# Fitting a nanobody to cytidine deaminase

How does a binder grip a surface that is part oily and part polar? This site on a Bacteroidota cytidine deaminase mixes hydrophobic side chains with amides and charges across helices, strands and a loop. Covering nonpolar surface generally pays, but polar groups stripped of water need new partners.

The target sequence: MRTIDLNIRIREFTFDEMPEADRQLLEQAKLATYNAYANYSRFYVGAAVLLDDGRVVIGANQENAAFPSGLCAERSAVFAAQSQCPEQSINTLAVAARNENGFLTDPISPCGACRQVVLEMEDRYKHPVRILLYGESRVFELSSIKDLLPLSFVDAHMHG

The starting nanobody (VHH): EVQLVESGGGLVQPGGSLRLSCAASGFTLSIGPSAWYRQAPGKGRELVAGINSGGSADYADSVKGRFTISRDNAKNTLYLQMNSLRPEDTAVYYCAALYKERGSYYWRGAYWGQGTLVTVSS

A model of the two together, with the target as the first chain:
């Protein structure tokens, strides 16, 4: 029997100590929350996707009375970016969330479906996607979505 | 050039009212979301109210029922009507908006005005 240990590094920043470009992207994610349609949960999520050429695409969660027909902010931004700029890999994904009381104190992370979608983008373009997760008290940074998906599933695993 | 210019701040007594304006130039406010933030001395910037392109508004709990955000698309101007003001509303108020070039699908950034000071004291 052998044990495999995984070392996952999450960097934590205050918002103000982040580089200006990262603060800008996070502010775009925060303002994108006002484009959310969240009548059922009252939980408003915004995402900003920075492409390698510097263009930014935003997304916001779109709820639906038939819950499986809704779409998360991250996927709305990623799918829009890929449909409009299929030649561009994704450099950074920034996510912010608020409820009726304001932006959350601590960051939230993407749901499992969004993690898998971002992983597909990393595999497609052979390029990690840096993740910034906004909270009022701290921002989390991950170098890749793989840090949220140990033992992840990609096409290469099927060709083994 | 993209600009956001706030005005309408000043000194007011508790219970009073003020209307803040944020005039945008170089882009159209109604294409994207915009918001009012405030920063009290020694504190971080906090969200006050936001509005999306369709005119749907949302408010921080501390200002609900007292403040109203609105947008005049013809004047390309964002407003914050502040009623029943309290000393704890004393802050520099900033407007912010997402900037997008006309005809572009892609956003260029979040932009802030210079701020306008609101002081609520006897």
């Amino acid at each position: 029997m052998r044990t495999i240990d995984l070392n996952i590094r999450i960097r934590e920043f205050t918002f103000d100590e982040m580089p200006e470009a990262d603060r800008q992207l996070l502010e775009q994610a925060k303002l994108a929350t006002y484009n959310a349609y969240a009548n059922y949960s009252r939980f408003y999520v915004g995402a900003a996707v920075l492409l390698d050429d510097g263009r930014v695409v935003i997304g916001a969660n779109q709820e639906n009375a038939a819950f499986p027909s809704g779409l998360c902010a991250e996927r709305s931004a990623v799918f829009a970016a890929q449909s409009q700029c299929p030649e561009q890999s994704i450099n950074t994904l920034a996510v912010a969330a608020r409820n009726e009381n304001g932006f959350l104190t601590d960051p939230i992370s993407p749901c499992g479906a969004c993690r898998q979608v971002v992983l597909e983008m990393e595999d497609r373009y052979k390029h990690p996607v840096r993740i910034l997760l906004y909270g009022e008290s701290r921002v989390f940074e991950l170098s890749s979505i793989k840090d949220l998906l140990p033992l992840s599933f990609v096409d290469a695993h099927m060709h083994g | 050039e993209v600009q956001l210019v706030e005005s309408g701040g000043g000194l007011v007594q508790p219970g009073g009212s003020l209307r803040l304006s944020c005039a945008a130039s170089g882009f159209t406010l109604s294409i994207g979301p915009s918001a009012w933030y405030r920063q009290a001395p020694g504190k971080g910037r906090e969200l006050v109210a936001g509005i999306n392109s369709g005119g749907s508004a949302d408010y921080a709990d501390s200002v609900k029922g007292r403040f109203t955000i609105s947008r005049d698309n013809a004047k390309n101007t964002l407003y914050l009507q502040m009623n029943s003001l309290r000393p704890e509303d004393t802050a520099v108020y900033y407007c912010a908006a997402l900037y997008k070039e006309r005809g572009s699908y892609y956003w260029r950034g979040a932009y802030w005005g210079q701020g306008t000071l609101v002081t609520v004291s006897s």

All structures and binding outcomes here are computed predictions, not measurements. Residues are numbered sequentially along each chain, not by an antibody scheme. Each trial modifies the best design so far, the incumbent, and is compared with it.

## Trial 1: N52Y/Y105W

With N52Y/Y105W, predicted affinity falls. In CDR2, Asn52 hydrogen-bonds to the backbone of target Tyr34, whereas tyrosine rests against that residue and bonds to target Arg98. In CDR3, Tyr105 touches target Ala80 and Gln84, and tryptophan keeps only Gln84. Binder Asp58 also loses contact with target Tyr34. Either replacement could be responsible.

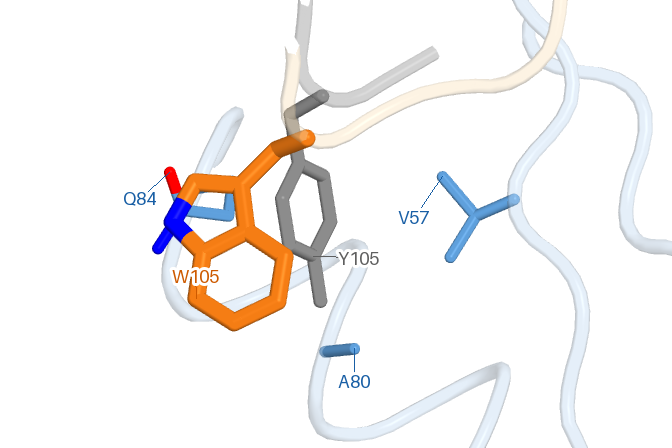
Y105W beside target Val57, Ala80 and Gln84, with the old side chain gray, the new one orange and target residues blue. Throughout, dashed lines are the polar contacts of just the one model drawn; the description keeps to bonds found in a majority of the models.

## Trial 2: L98T

The CDR3 replacement L98T is predicted to be deleterious. Binder Leu98 nestles against target Gln28, Leu31 and Ile58. Threonine keeps Leu31 and hydrogen-bonds to Gln28, but no longer reaches Ile58. The new bond apparently cannot repay the lost hydrophobic contact.

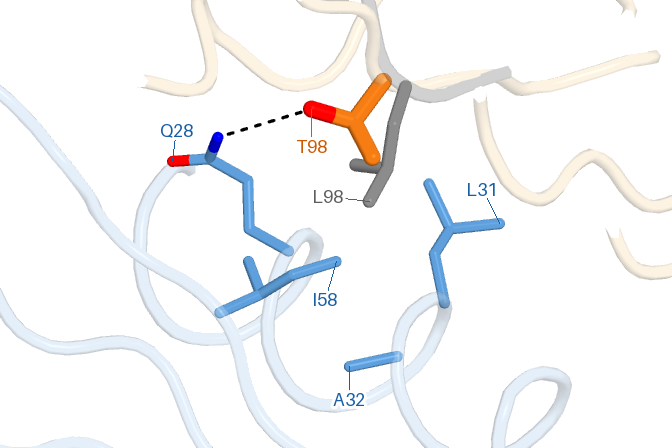
L98T among target Gln28, Leu31, Ala32 and Ile58.

## Trial 3: L98R/Y105L

Predicted affinity falls sharply with L98R/Y105L. No reliable bound arrangement emerges, so the new contacts are unknown. A long, charged arginine plausibly fits poorly beside target Leu31 and Ile58, but losing the ring that lay against target Ala80 and Gln84 may also matter.

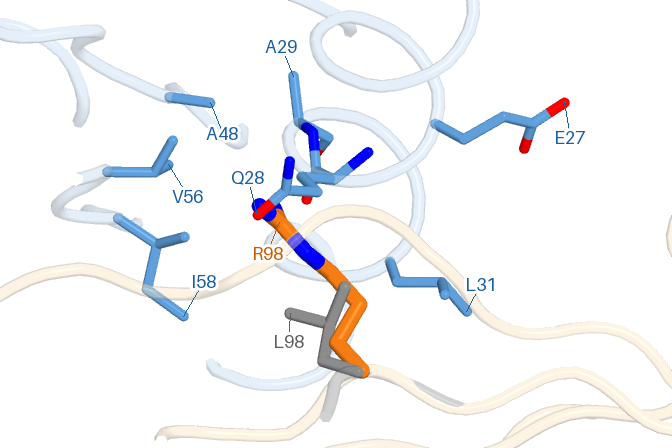
L98R laid onto the incumbent's pose, near target Gln28, Leu31 and Ile58.

## Trial 4: G109S

G109S, in CDR3, lowers predicted affinity. Gly109 only grazes target Gln24 and Gln28. Serine makes fuller contact with Gln28, but its binder neighbor Ala110 loses both a backbone hydrogen bond to target Gln24 and contact with target Glu27. Glycine may permit a loop shape that a side chain disturbs.

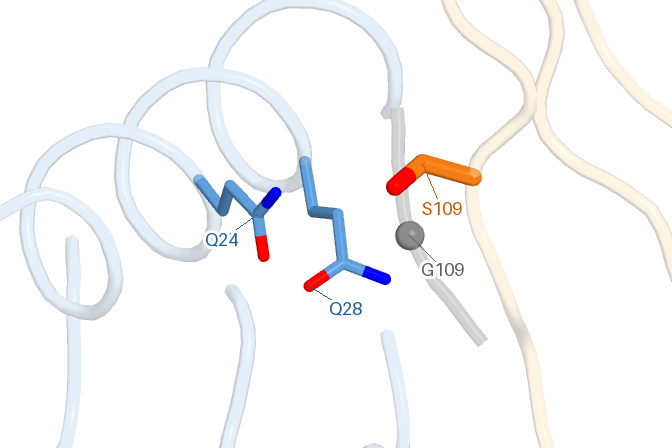
G109S beside target Gln24 and Gln28.

## Trial 5: G109V

G109V is predicted to be strongly deleterious. Where glycine sat lightly against the target helix, valine leaves the nanobody without a dependable placement. Together with the serine result, this suggests little tolerance for a side chain here, especially a branched one.

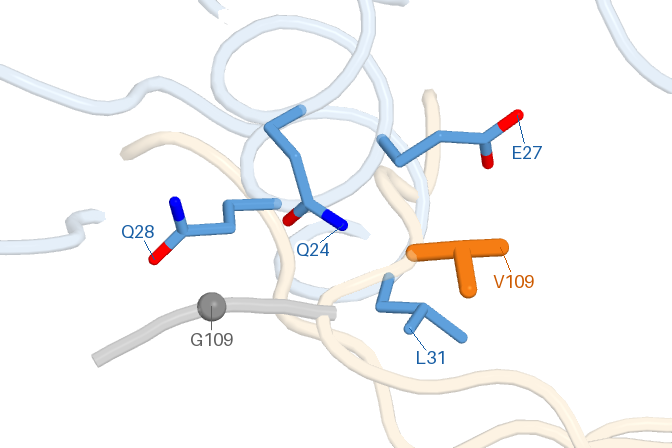
G109V superimposed on the incumbent's pose, with target Gln24, Glu27, Gln28 and Leu31.

## Trial 6: A96F

At the base of CDR3, A96F brings a large fall in predicted affinity. Alanine just brushes target Leu31, and the phenylalanine complex is too uncertain to interpret. The ring may need more room than this position offers.

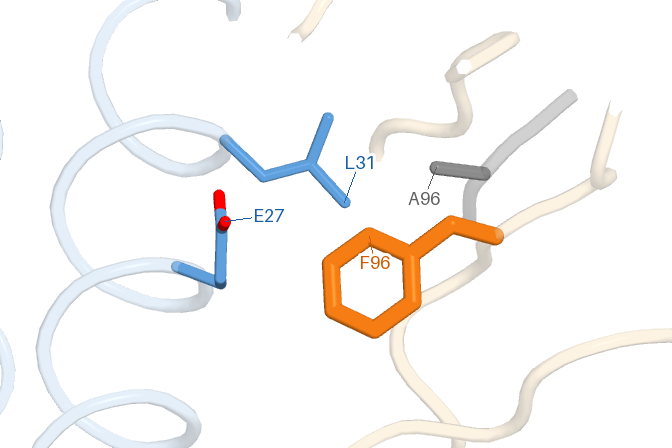
A96F near target Glu27 and Leu31.

## Trial 7: A35S

The CDR1 replacement A35S is predicted to be neutral. Alanine skims target Leu31 and Tyr34, while serine sits more firmly against Tyr34. The added hydroxyl brings no evident advantage, and the starting design remains the incumbent.

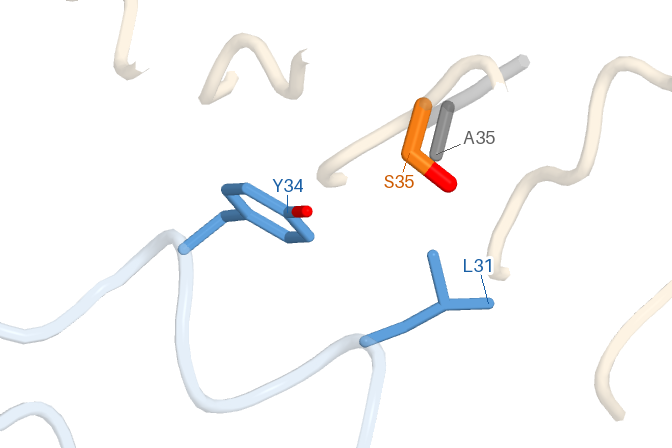
A35S next to target Leu31 and Tyr34.

## Trial 8: L98A

With L98A, predicted affinity falls steeply. Alanine loses target Gln28 and scarcely reaches Leu31 and Ile58. The nanobody shifts: its Tyr37 meets target Glu27, but the backbone hydrogen bonds from binder Trp107 to target Val56 and from binder Ala110 to target Gln24 disappear. Leucine's nonpolar bulk therefore seems to hold the surrounding loop in position.

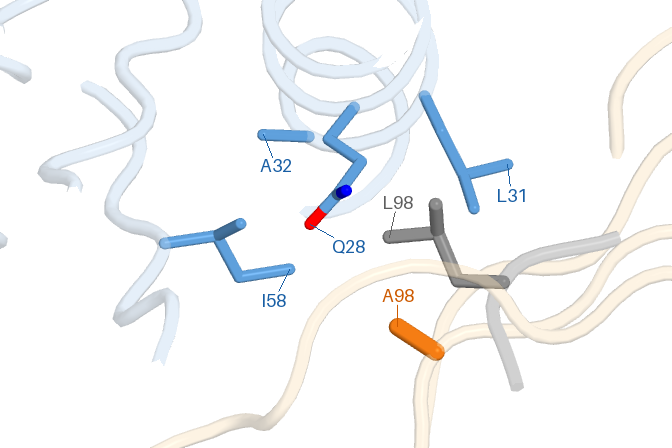
L98A among target Gln28, Leu31, Ala32 and Ile58.

## Trial 9: D58G

D58G, in CDR2, is predicted to be beneficial and gives a new incumbent. Asp58 lies against target Tyr34 and forms a salt bridge with target Arg98, while glycine hardly contacts either.

Elsewhere, the framework gains contacts. Binder Asp61 forms a backbone-to-backbone hydrogen bond with target Asn101, binder Lys64 bonds to the backbone of target Glu100, and binder Tyr37 meets target Glu27 as binder Ala110 leaves it. Removing the aspartate may let the framework settle against the target loop, outweighing the salt bridge.

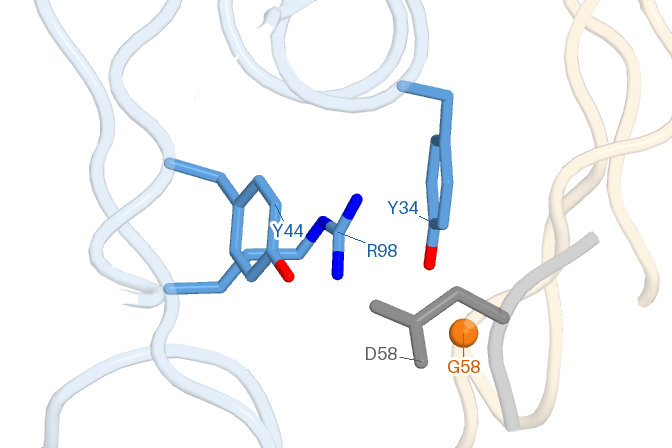
D58G with target Tyr34, Tyr44 and Arg98.

## Trial 10: A110L

Predicted affinity rises with the CDR3 replacement A110L, which joins D58G in the incumbent. Alanine's contribution is a backbone hydrogen bond to target Gln24. Leucine instead lies across target Glu27 and Leu31, while binder Trp112 loses its Glu27 contact. Covering more of the helix's nonpolar surface probably explains the gain.

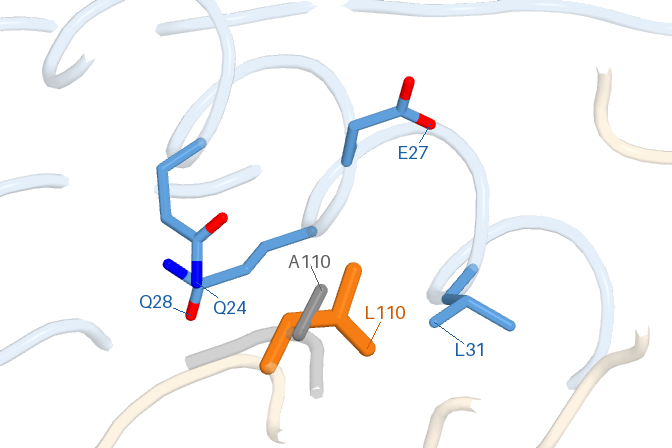
A110L alongside target Gln24, Glu27, Gln28 and Leu31.

## Trial 11: N52P/Y105E

The pair N52P/Y105E is predicted to be highly deleterious. Proline still touches target Tyr34 but cannot supply asparagine's hydrogen bond to its backbone. Glutamate retains contact with target Gln84 while trading an aromatic ring for a charge. The bond between binder Asp61 and target Asn101 is also lost. The effects of the two replacements cannot be separated.

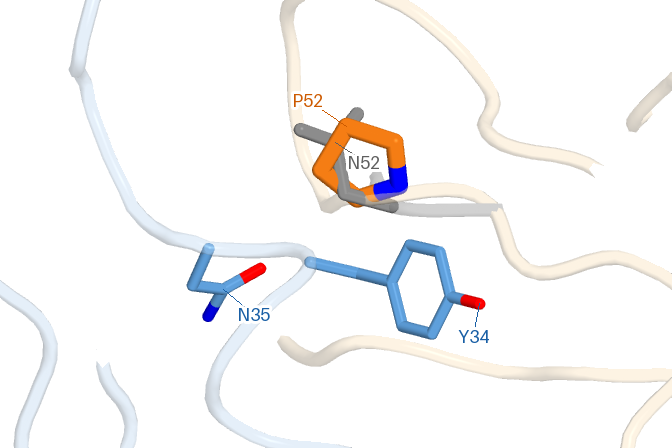
N52P beside target Tyr34 and Asn35.

## Trial 12: W107Y/R108Y

W107Y/R108Y raises predicted affinity, and both CDR3 replacements are carried forward. Beforehand, Trp107 pairs its backbone with target Val56 and touches target Ile58, while Arg108 has no consistent partner. Now Tyr108 takes over both roles, and Tyr107 lies against target Arg55, Val57 and Cys85.

Nearby, binder Tyr106 leaves target Arg55 and takes over target Gln84 from binder Tyr105. Binder Leu110 trades target Glu27 for Gln28, and binder Trp112 regains Glu27. The loop appears to slide by one residue, so the gain belongs to the pair.

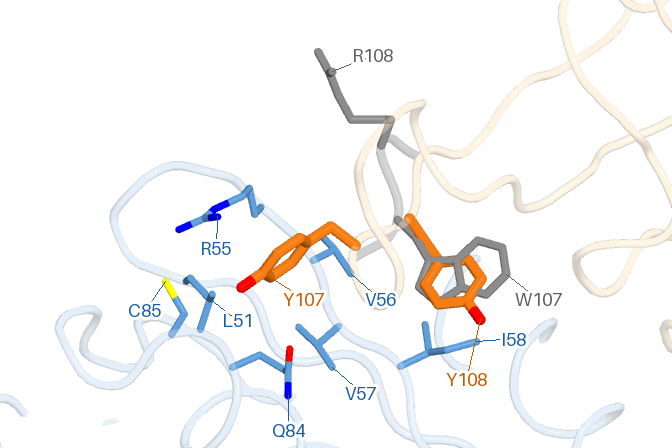
W107Y/R108Y with target residues including Arg55, Val56, Val57, Ile58 and Cys85.

## Trial 13: G58D

Restoring aspartate with G58D makes predicted affinity fall sharply. The salt bridge to target Arg98 and contact with target Tyr34 return, but binder Asp61 loses its backbone bond to target Asn101, and the CDR3 tyrosines rearrange their contacts. This mirrors trial 9 and supports the inference that aspartate here compromises the wider fit.

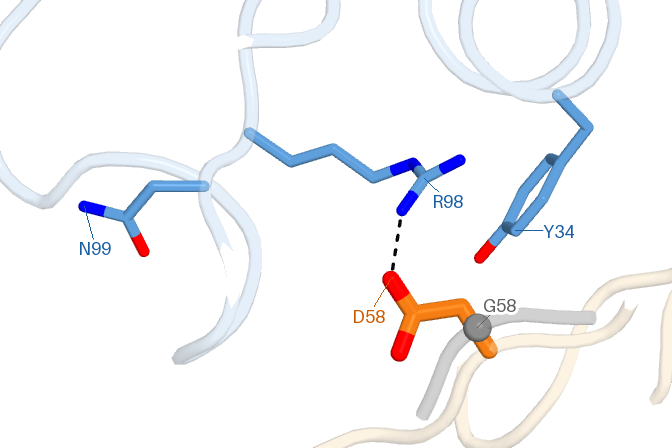
G58D near target Tyr34, Arg98 and Asn99.

## Trial 14: Y107Q

Y107Q is predicted to be deleterious. Tyrosine spans target Arg55, Val57 and Cys85, whereas glutamine holds only Arg55. A flexible polar amide seems a poor substitute for a broad ring over the nonpolar valine and cysteine.

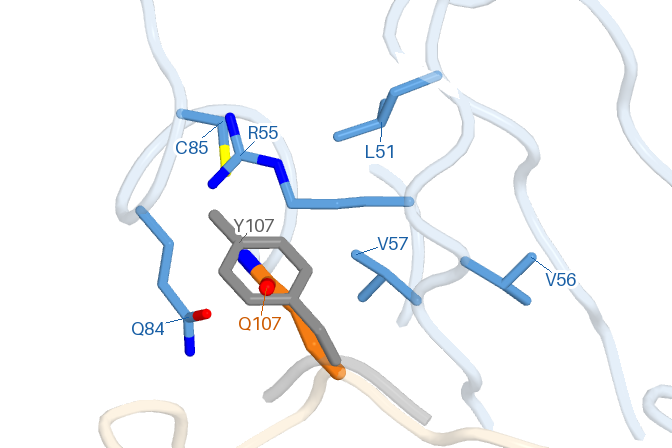
Y107Q with target residues including Arg55, Val57 and Cys85.

## Trial 15: L110Q

A large fall in predicted affinity follows L110Q. In the incumbent, Leu110 rests against target Gln24 and Gln28. Glutamine moves onto target Glu27 and Leu31 and hydrogen-bonds to the Gln28 backbone. Meanwhile, the backbone pairing with target Val56 slips from binder Tyr108 to Tyr107. The polar side chain may be undoing the loop alignment gained in trial 12.

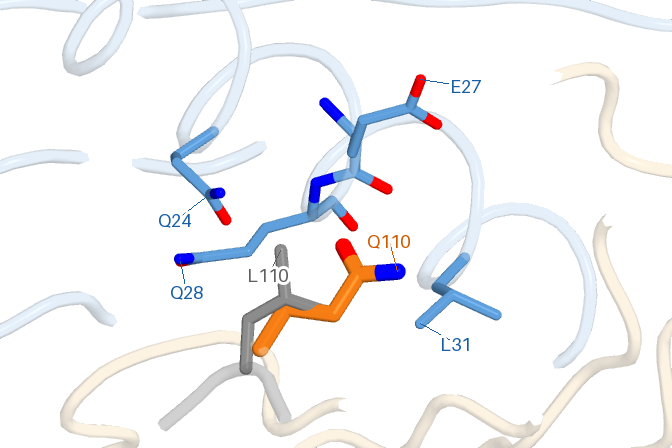
L110Q alongside target Gln24, Glu27, Gln28 and Leu31.

## The final design: D58G/W107Y/R108Y/A110L

The best design overall carries D58G/W107Y/R108Y/A110L. Its predicted affinity is far above that of the start, and its interface is modelled with confidence.

Its sequence: EVQLVESGGGLVQPGGSLRLSCAASGFTLSIGPSAWYRQAPGKGRELVAGINSGGSAGYADSVKGRFTISRDNAKNTLYLQMNSLRPEDTAVYYCAALYKERGSYYYYGLYWGQGTLVTVSS

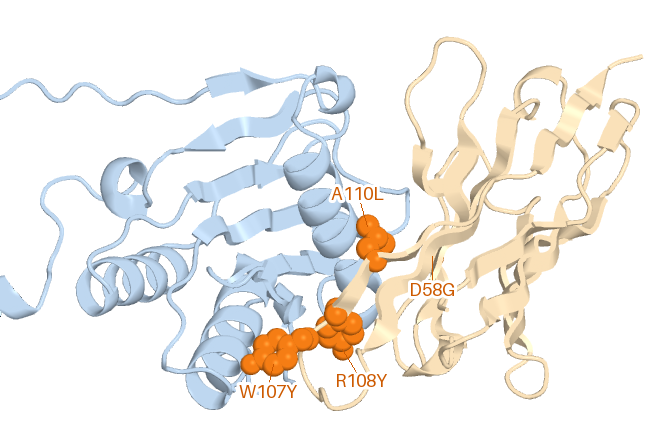
The final complex, with the target pale blue, the binder pale orange and side chains that differ from the start as orange spheres.

## What this target wants from a binder

The predictions favor a CDR3 with hydrophobic anchors. Binder Leu98 covers target Leu31 and Ile58, and binder Leu110 lies along the target helix at Gln24 and Gln28. Smaller or more polar side chains fare worse at both positions. Aromatic rings suit the neighboring strand, where binder Tyr107 covers target Arg55 and Val57 along with nearby Cys85, and binder Tyr108 touches target Ile58 while pairing backbones with Val56.

Other binder positions are best kept small: glycine at 109, alanine rather than phenylalanine at 96, and glycine rather than aspartate at 58. The last accompanies hydrogen bonds from framework Asp61 and Lys64 to the target loop. Keeping binder Asn52 and Tyr105 is prudent, although neither is tested alone.

Above all, the predictions argue against buying one polar interaction at the expense of the overall fit. Threonine at 98, glutamine at 110 and aspartate at 58 each give the binder a hydrogen bond or salt bridge, and each lowers predicted affinity.